Mutating a minibinder against a plant hypoxanthine phosphoribosyltransferase

The starting design was a 64-residue minibinder that laid a helix, a loop and several strands against its target, hypoxanthine phosphoribosyltransferase from green plants. All structures and outcomes described here were computed, and none was measured.

Target sequence: MHSVSSFRNFRSSHIGKGILGKNRSHLLHRTGARRATVVSNQHKDISVILFSEKVVKERTLEMGRELAADFAEKQPLIIGTLNGAFVFMADLVRAIDPLPDGLQMDFLRASSYIGASTTGEEAVSLGLVSKVPISGRHILLVEDIIDTGKTLQELCARLKSQGAASVSTVTLLDKSARRQVDLQPDYKGFECPDEFVVGYGLDYNEHYRSLPYIGVLRPECYS

Starting binder: MEALRMPYKTLEEAKKAVKALKEQEKRIKKDPNYPYYYKFEIKENSDKDYPYTVILYIEPKKKQ

Backbone model:
């Protein structure tokens, strides 16, 4: 798959001169020290909205209540995977009510190029941001989307090798048609078709993350 | 209308996906502003590796 370097792409914000000029049918926004190419209205790049903002929020509240009950006595360590899960992680942890005693949070950035991991003696350090200890903890690993499941399976194995008492998984989206390993999320928000989806933290080249819904990106935008 | 595809190796996997789609359809229907109808079916095809496809149809609702 062809990939493009990550760039921050700043929307140029502004309706041009309104009254004296021609009507503007779109808004261009540019900010910051680096000016990228002119950014189109990201909503127009979406062929269909799979899950509206309201649908995602209601499902997240349901999952939060379920997690609160299941983890009430476990003093859970909730670990969000960066970057894509950051929106879901933020909403999900705020939906866990009543709050389990001893709940802690951390984040990680999984390295997809860990080539040397072996029998656990030289296991690659997890990229935990706050370095909350793993040993003895009941871990809930938060993902935005699971497709093949290979990265999630490796993360779960590494957390267990570092002494986690248990490792549970929650994903916002499950592309079960793409699964390549024997793994099922313990909690999932939605079954997701085999399409290129963006929004609610999910991106293409760091674009679209801020869309408040989850939608299918038109093929001409990424191919 | 969009027809989104989810290919599976077995009928049982396809049926599990349909069960999940039925559950999420119930949630989607609670949003009166959701702009689409949501339909799905299983089709068998000739692909040796993925003979069962769940198709999710997403049709725009008509405005009054």
């Amino acid at each position: 798959m062809h990939s493009v370097s990550s760039f921050r792409n700043f929307r140029s914000s502004h309706i041009g001169k309104g009254i004296l000029g021609k009507n503007r049918s779109h808004l261009l926004h540019r900010t910051g020290a680096r000016r990228a190419t002119v950014v189109s209205n990201q909503h127009k790049d979406i062929s269909v909205i799979l899950f509206s903002e309201k649908v995602v929020k209601e499902r997240t509240l349901e999952m939060g209540r379920e997690l609160a009950a299941d983890f009430a006595e476990k003093q859970p360590l909730i670990i969000g995977t960066l970057n894509g899960a950051f929106v879901f992680m933020a909403d999900l942890v705020r939906a866990i009510d009543p709050l389990p005693d001893g709940l802690q949070m951390d984040f990680l950035r999984a390295s997809s190029y860990i080539g040397a991991s072996t029998t656990g003696e030289e296991a690659v350090s997890l990229g935990l941001v706050s370095k909350v200890p793993i040993s003895g903890r009941h871990i809930l690993l938060v993902e935005d989307i699971i497709d093949t499941g290979k990265t999630l399976q490796e993360l779960c194995a590494r957390l267990k090798s570092q002494g986690a008492a248990s490792v549970s998984t929650v994903t916002l989206l499950d592309k079960s048609a793409r699964r390549q390993v024997d793994l099922q999320p313990d909690y999932k928000g939605f079954e997701c078709p085999d399409e290129f989806v963006v929004g609610y933290g999910l991106d293409y080249n760091e674009h679209y993350r801020s869309l408040p819904y989850i939608g299918v990106l038109r093929p001409e935008c990424y191919s | 209308m969009e027809a989104l595809r989810m290919p599976y190796k077995t009928l049982e996997e396809a049926k599990k996906a349909v069960k999940a789609l039925k559950e999420q359809e119930k949630r989607i229907k609670k949003d009166p502003n959701y702009p689409y109808y949501y339909k799905f079916e299983i089709k068998e095809n000739s692909d040796k590796d993925y003979p069962y496809t769940v198709i999710l149809y997403i049709e725009p609702k008509k405005k009054q």

The binder's first strand ran along the target's Glu191 to Glu195 loop, with binder Tyr8 reaching target Ser176 and Ala177. Its helix crossed target Phe51, Phe190 and Glu191 and ended beside a target helix bearing Arg59 and Glu62. Binder Asp31, Tyr34 and Tyr36 met the target stretch from Val48 to Lys54. Each variant was built on and compared with the template, the best design up to that point. All mutations were in the binder.

R5H/M6N/D31Y underperformed badly in silico. Binder Arg5 and Met6 had held the target loop around Pro193, while Asp31 hydrogen-bonded to target Ser52. The variant docked differently, with its new histidine and asparagine at target Ser40 and Asn41 and its tyrosine at Pro193 and Glu195. Changing both ends of the interface together probably undid the original fit.

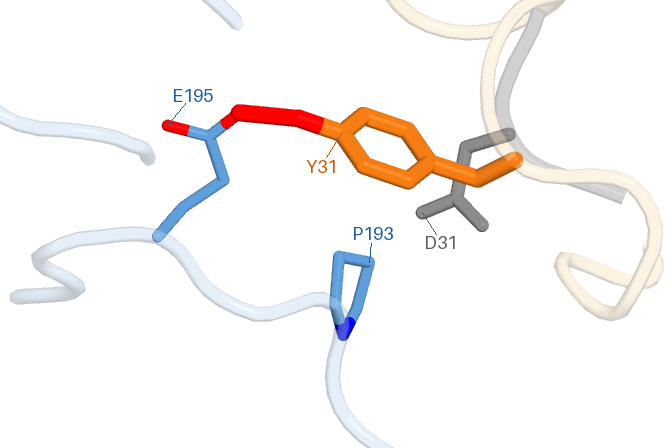
D31Y near target Pro193 and Glu195, with the old binder overlaid on the new pose, the old side chain gray, the new one orange and target residues blue. The close-ups each come from a single predicted structure, whose polar contacts are dashed; the text goes by what most predictions agree on, which may be fewer bonds.

M6Y/P7L, in the first strand, brought a large predicted loss. The tyrosine kept methionine's contacts with target Glu191 and Pro193 and added Cys192, while the leucine only grazed the target. Binder Tyr8, however, lost its hold on target Ser176 and Ala177, suggesting that the bulkier pair displaced it.

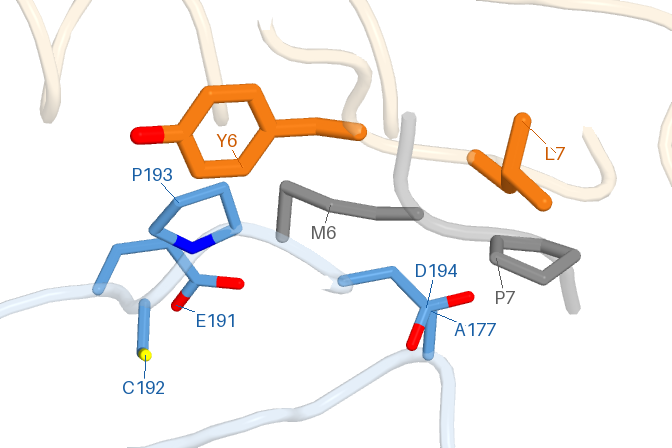
M6Y/P7L beside target Ala177 and Glu191 to Asp194.

A20G/Q24N was predicted to bind better and became the template. Both mutations shortened helix side chains that had rested against target Glu191. Binder Asn24 still lay against target Phe51 and Phe190 and kept the hydrogen bond to the Glu191 backbone, and binder Asp31 gained contact with target Val55. Smaller residues may have let the helix settle more comfortably, though neither was tested alone.

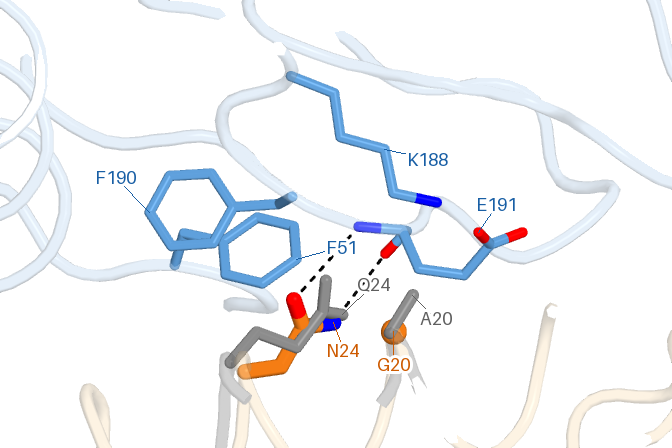
A20G/Q24N near target Phe51, Phe190 and Glu191, with the old binder overlaid on the new pose.

A17H/L56Q came out far behind in the prediction. In the helix, histidine made a hydrogen bond to target Glu191, which alanine had only brushed, while the third-strand glutamine stayed at the fringe of target Pro193. Meanwhile binder Met6 lost target Glu191 and binder Tyr8 lost target Ser176. The new bond evidently did not make up for the other changes.

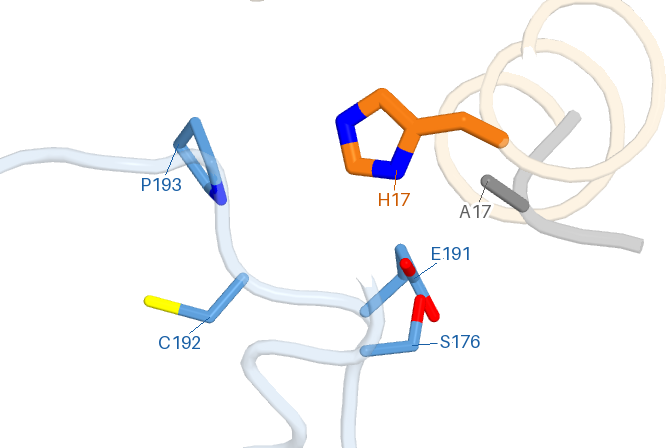
A17H among target Ser176, Glu191 and Pro193.

R27W/K30R, at the end of the helix, left predicted binding about unchanged, so the template stayed. Binder Arg27 had formed a salt bridge with target Glu62 but also sat near the like-charged Arg59. Tryptophan spread over both, along with target Glu58 and Phe190, and binder Arg30 formed a salt bridge with Glu58, which lysine had hardly reached. These gains may have been offset by losing the old salt bridge and binder Asp31's contact with target Val55.

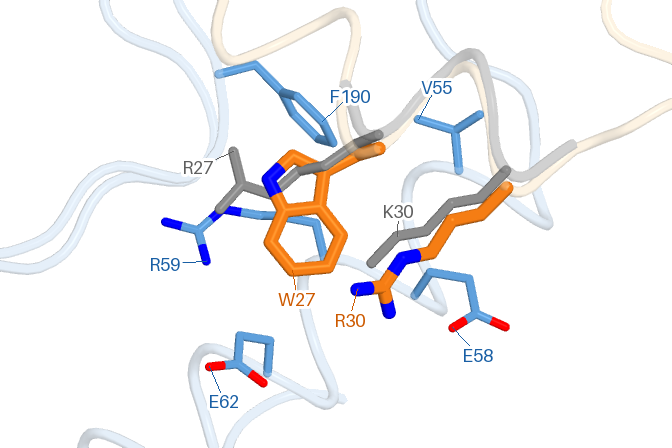
R27W/K30R against target Glu58, Arg59, Glu62 and Phe190.

E2V/M6H was predicted to destabilize the complex strongly. Valine took over the N-terminal glutamate's contact with target Val48, but histidine left methionine's place on target Glu191 and Pro193 for Ala177 and a hydrogen bond to Asp194. Binder Tyr8 again lost target Ser176, and binder Leu21 lost target Glu191.

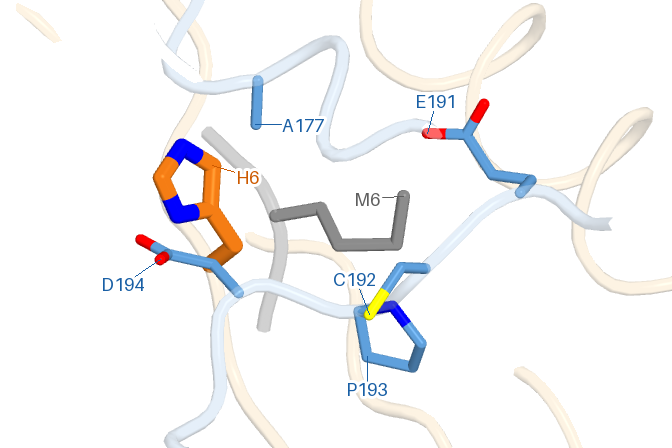
M6H near target Ala177, Pro193 and Asp194.

M6H/A17H/I58N finished level with the template in silico and was not adopted. In a shifted pose, binder His6 hydrogen-bonded to target Asp194 and Glu195, binder His17 did so to target Glu191, and binder Asn58 met target Val48 as isoleucine had. The added bonds perhaps compensated for binder Leu4 leaving target Pro193 and binder Tyr8 leaving target Ser176.

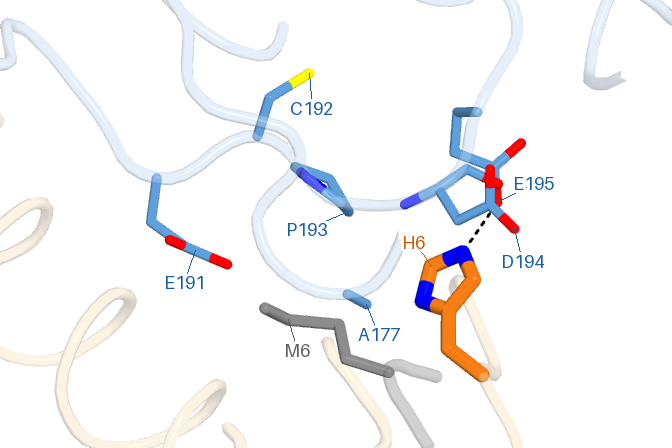
M6H alongside target Pro193, Asp194 and Glu195.

M6H/R27W was predicted to bind worse. Tryptophan covered the target helix as before, but histidine traded target Glu191 and Pro193 for Ala177 alone. The pose moved, and binder Tyr8 lost its hydrogen bond to target Ser176, making the first strand the likelier source of trouble.

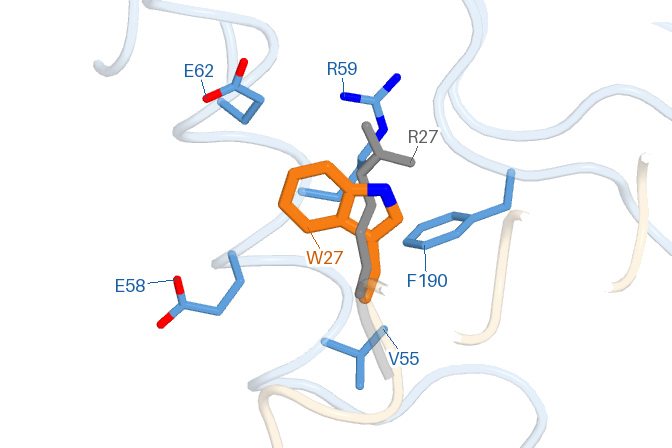
R27W facing target Glu58, Arg59, Glu62 and Phe190.

K16R/N24G, both in the helix, caused a steep predicted loss. Arginine made fuller contact with target Gln184 than lysine had, but glycine gave up asparagine's contact with target Phe51 and its hydrogen bond to the Glu191 backbone. The binder shifted, plausibly because the middle of its helix had lost an anchor.

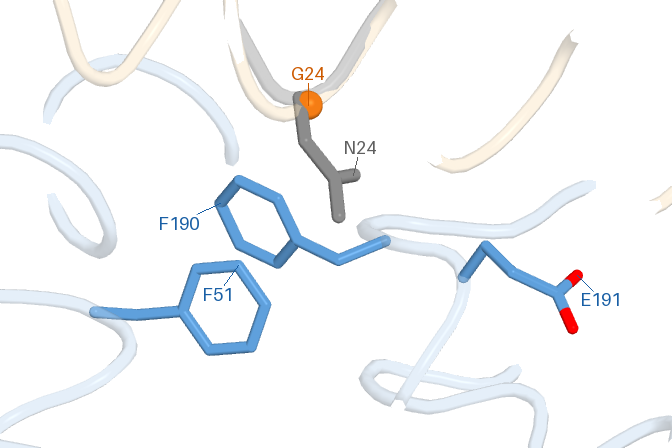
N24G opposite target Phe51, Phe190 and Glu191.

N24D/K30M/L56M underperformed the template in silico. Aspartate preserved asparagine's contacts, binder Met30 remained peripheral, and binder Met56 came to rest on target Pro193, while binder Met6 lost target Glu191. A negative charge next to that glutamate may have been unfavorable, but the effects could not be separated.

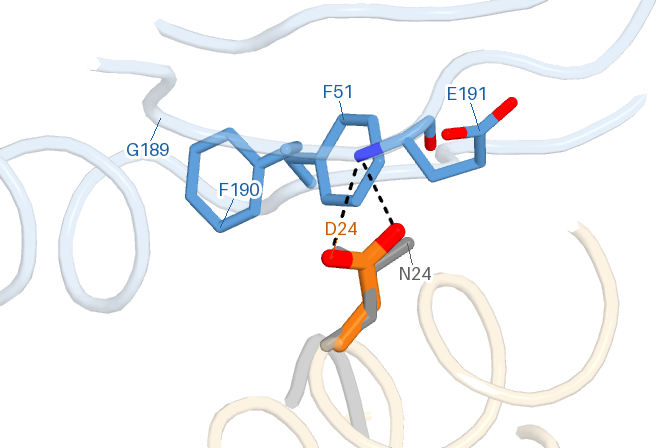
N24D beside target Phe51, Phe190 and Glu191.

M6E/I58T was predicted to bind far worse. Binder Met6 had covered target Glu191 and Pro193, and binder Ile58 had met target Val48. With both made polar, no reliable docking emerged. Glutamate was probably a poor match for an already acidic target loop.

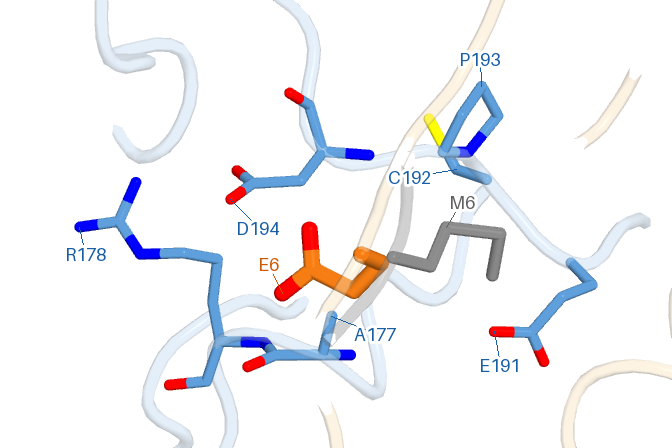
M6E near target Glu191, Pro193 and Asp194, with the variant overlaid on the template's pose.

E2F/Y8Q came out behind in the prediction. Phenylalanine added target Ser47 to the existing Val48 contact, but glutamine retained only target Ala177 and lost tyrosine's hydrogen bond to Ser176. Binder Tyr36 also left target Ile49. The extra surface at the N-terminus apparently did not repay these losses.

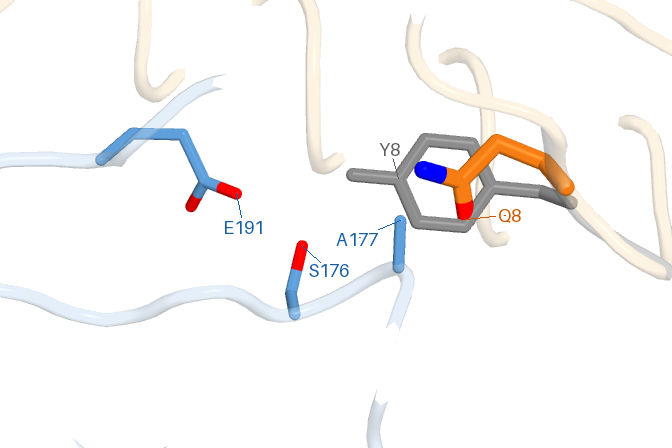
Y8Q near target Ser176, Ala177 and Glu191.

M6V/R27Q/I58M underperformed by a wide margin in silico. It shortened the residue on target Pro193, removed the salt bridge to target Glu62 and reshaped the contact with target Val48. The resulting placement was too uncertain for contacts to explain the loss.

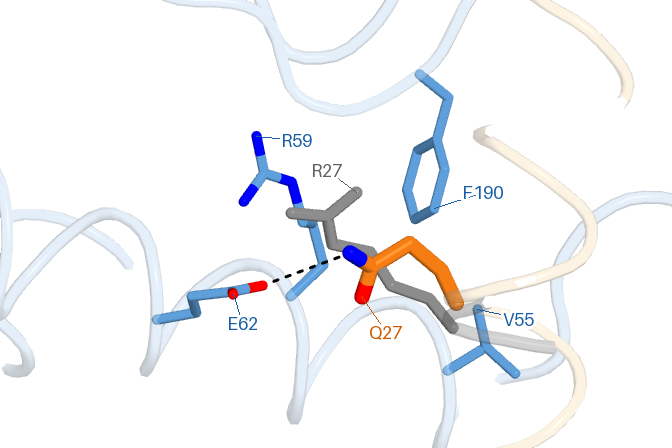
R27Q with target Val55, Arg59, Glu62 and Phe190.

E2I/Y8R/N24E also produced a large predicted loss. Besides altering the N-terminal contact with target Val48, it put charges where binder Tyr8 and Asn24 had hydrogen-bonded to target Ser176 and Glu191. Losing both neutral anchors may explain why the binder found no dependable position.

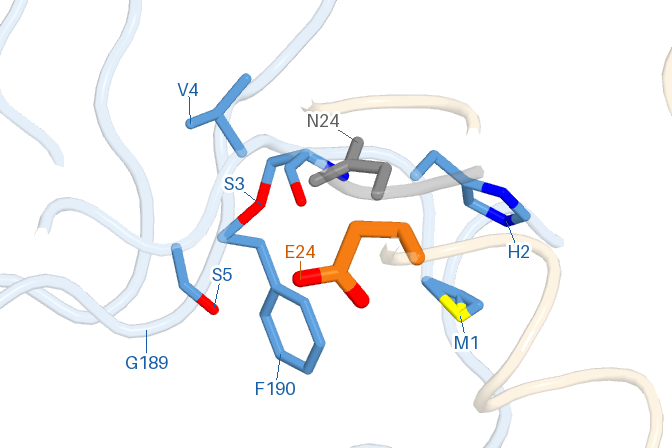
N24E with target Gly189, Phe190 and Met1 to Ser5.

M6Q/Y8R fell far behind in the prediction. The first strand lost both the methionine on target Pro193 and the aromatic ring on target Ser176 and Ala177, and the complex could not be modelled with confidence. Flexible polar side chains seemed poor substitutes for this pair.

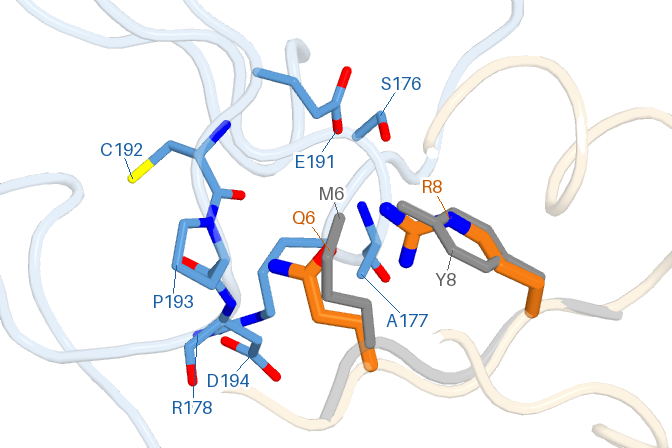
M6Q/Y8R near target Ser176, Ala177, Glu191 and Pro193, with the variant overlaid on the template's pose.

K22E/R27W/K30R outperformed the template in silico and replaced it. Tryptophan lay across target Glu58, Arg59 and Glu62 in place of the arginine salt bridge, binder Arg30 leaned on target Glu58, and binder Asn24 gained contact with target Glu191. Since R27W/K30R alone had only tied, K22E appeared to make the difference. Yet binder position 22 had no persistent target contact before or after, so any effect was presumably indirect, perhaps through the binder's charge or helix.

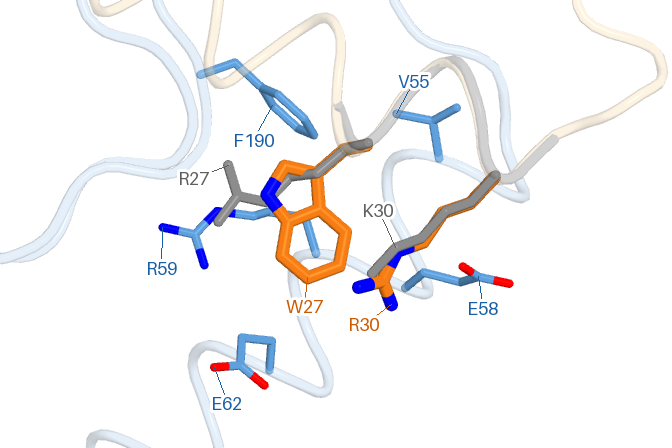
R27W/K30R along target Glu58, Arg59 and Glu62.

N24Q/R30E was predicted to destabilize the complex severely. Glutamine made the same contacts as asparagine, whereas glutamate put a negative charge beside target Glu58, where arginine had been complementary. Repulsion was the likelier cause, although the longer side chain at binder position 24 may have contributed.

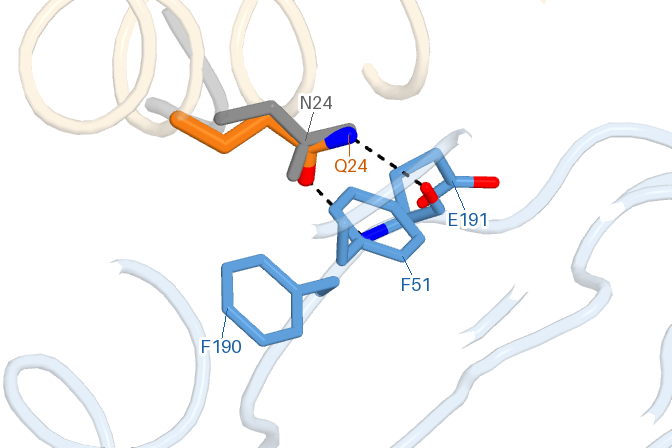
N24Q against target Phe51, Phe190 and Glu191.

M6D/D31N/Y34V was predicted to bind much worse, with no trustworthy binding arrangement. It introduced an acid facing the target's acidic loop, altered the binder's partner for target Ser52, and removed the tyrosine that had hydrogen-bonded to the backbone of target Ile49 and Leu50. Any of these could have mattered.

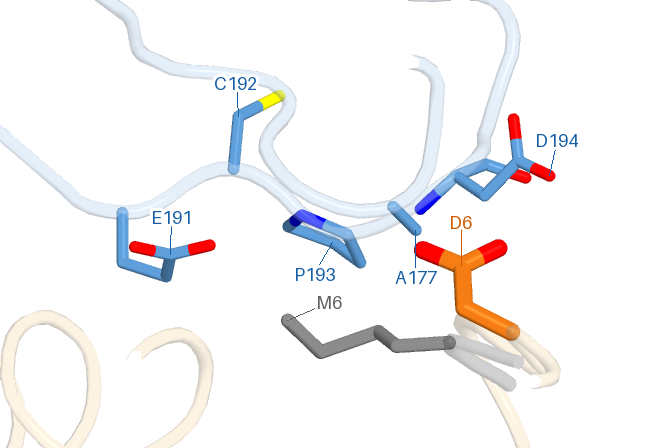
M6D near target Glu191, Pro193 and Asp194, with the variant overlaid on the template's pose.

The best design overall carried A20G/K22E/Q24N/R27W/K30R. It was predicted to bind better than the starting design, and its interface was modelled with confidence.

Final binder: MEALRMPYKTLEEAKKAVKGLEENEKWIKRDPNYPYYYKFEIKENSDKDYPYTVILYIEPKKKQ

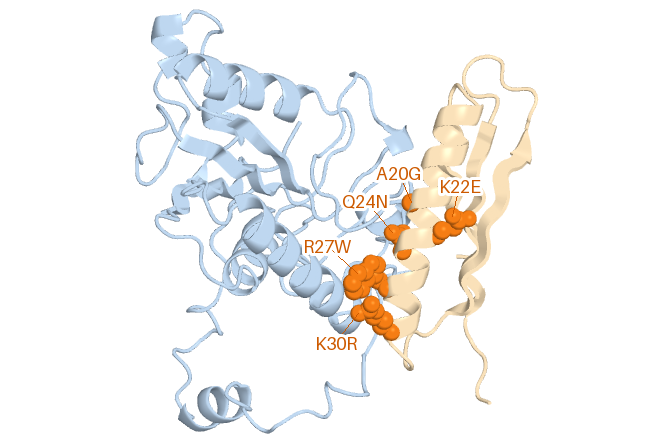
The final complex, with the target pale blue, the binder pale orange and the side chains that differ from the start shown as orange spheres.

For this target, the predictions favored a first strand with hydrophobic Leu4 and Met6 over target Pro193, and Tyr8 hydrogen-bonded to target Ser176. No variant replacing binder Met6 or Tyr8 came out ahead, though each carried other mutations too. In the helix, they favored small Gly20 together with Asn24, a compact neutral amide that lay against target Phe51 and Phe190 and bonded to the Glu191 backbone. At the helix end, they favored broad Trp27 across the target helix and positive Arg30 by target Glu58, when accompanied by Glu22. Binder Asp31, Tyr34, Tyr36 and Ile58 completed the interface, supplying hydrogen bonds and hydrophobic cover from target Val48 to Ser52. The predictions argued against acids at binder positions 6, 24 and 30, against glycine at 24, and against new contacts gained at the expense of the first strand's hold.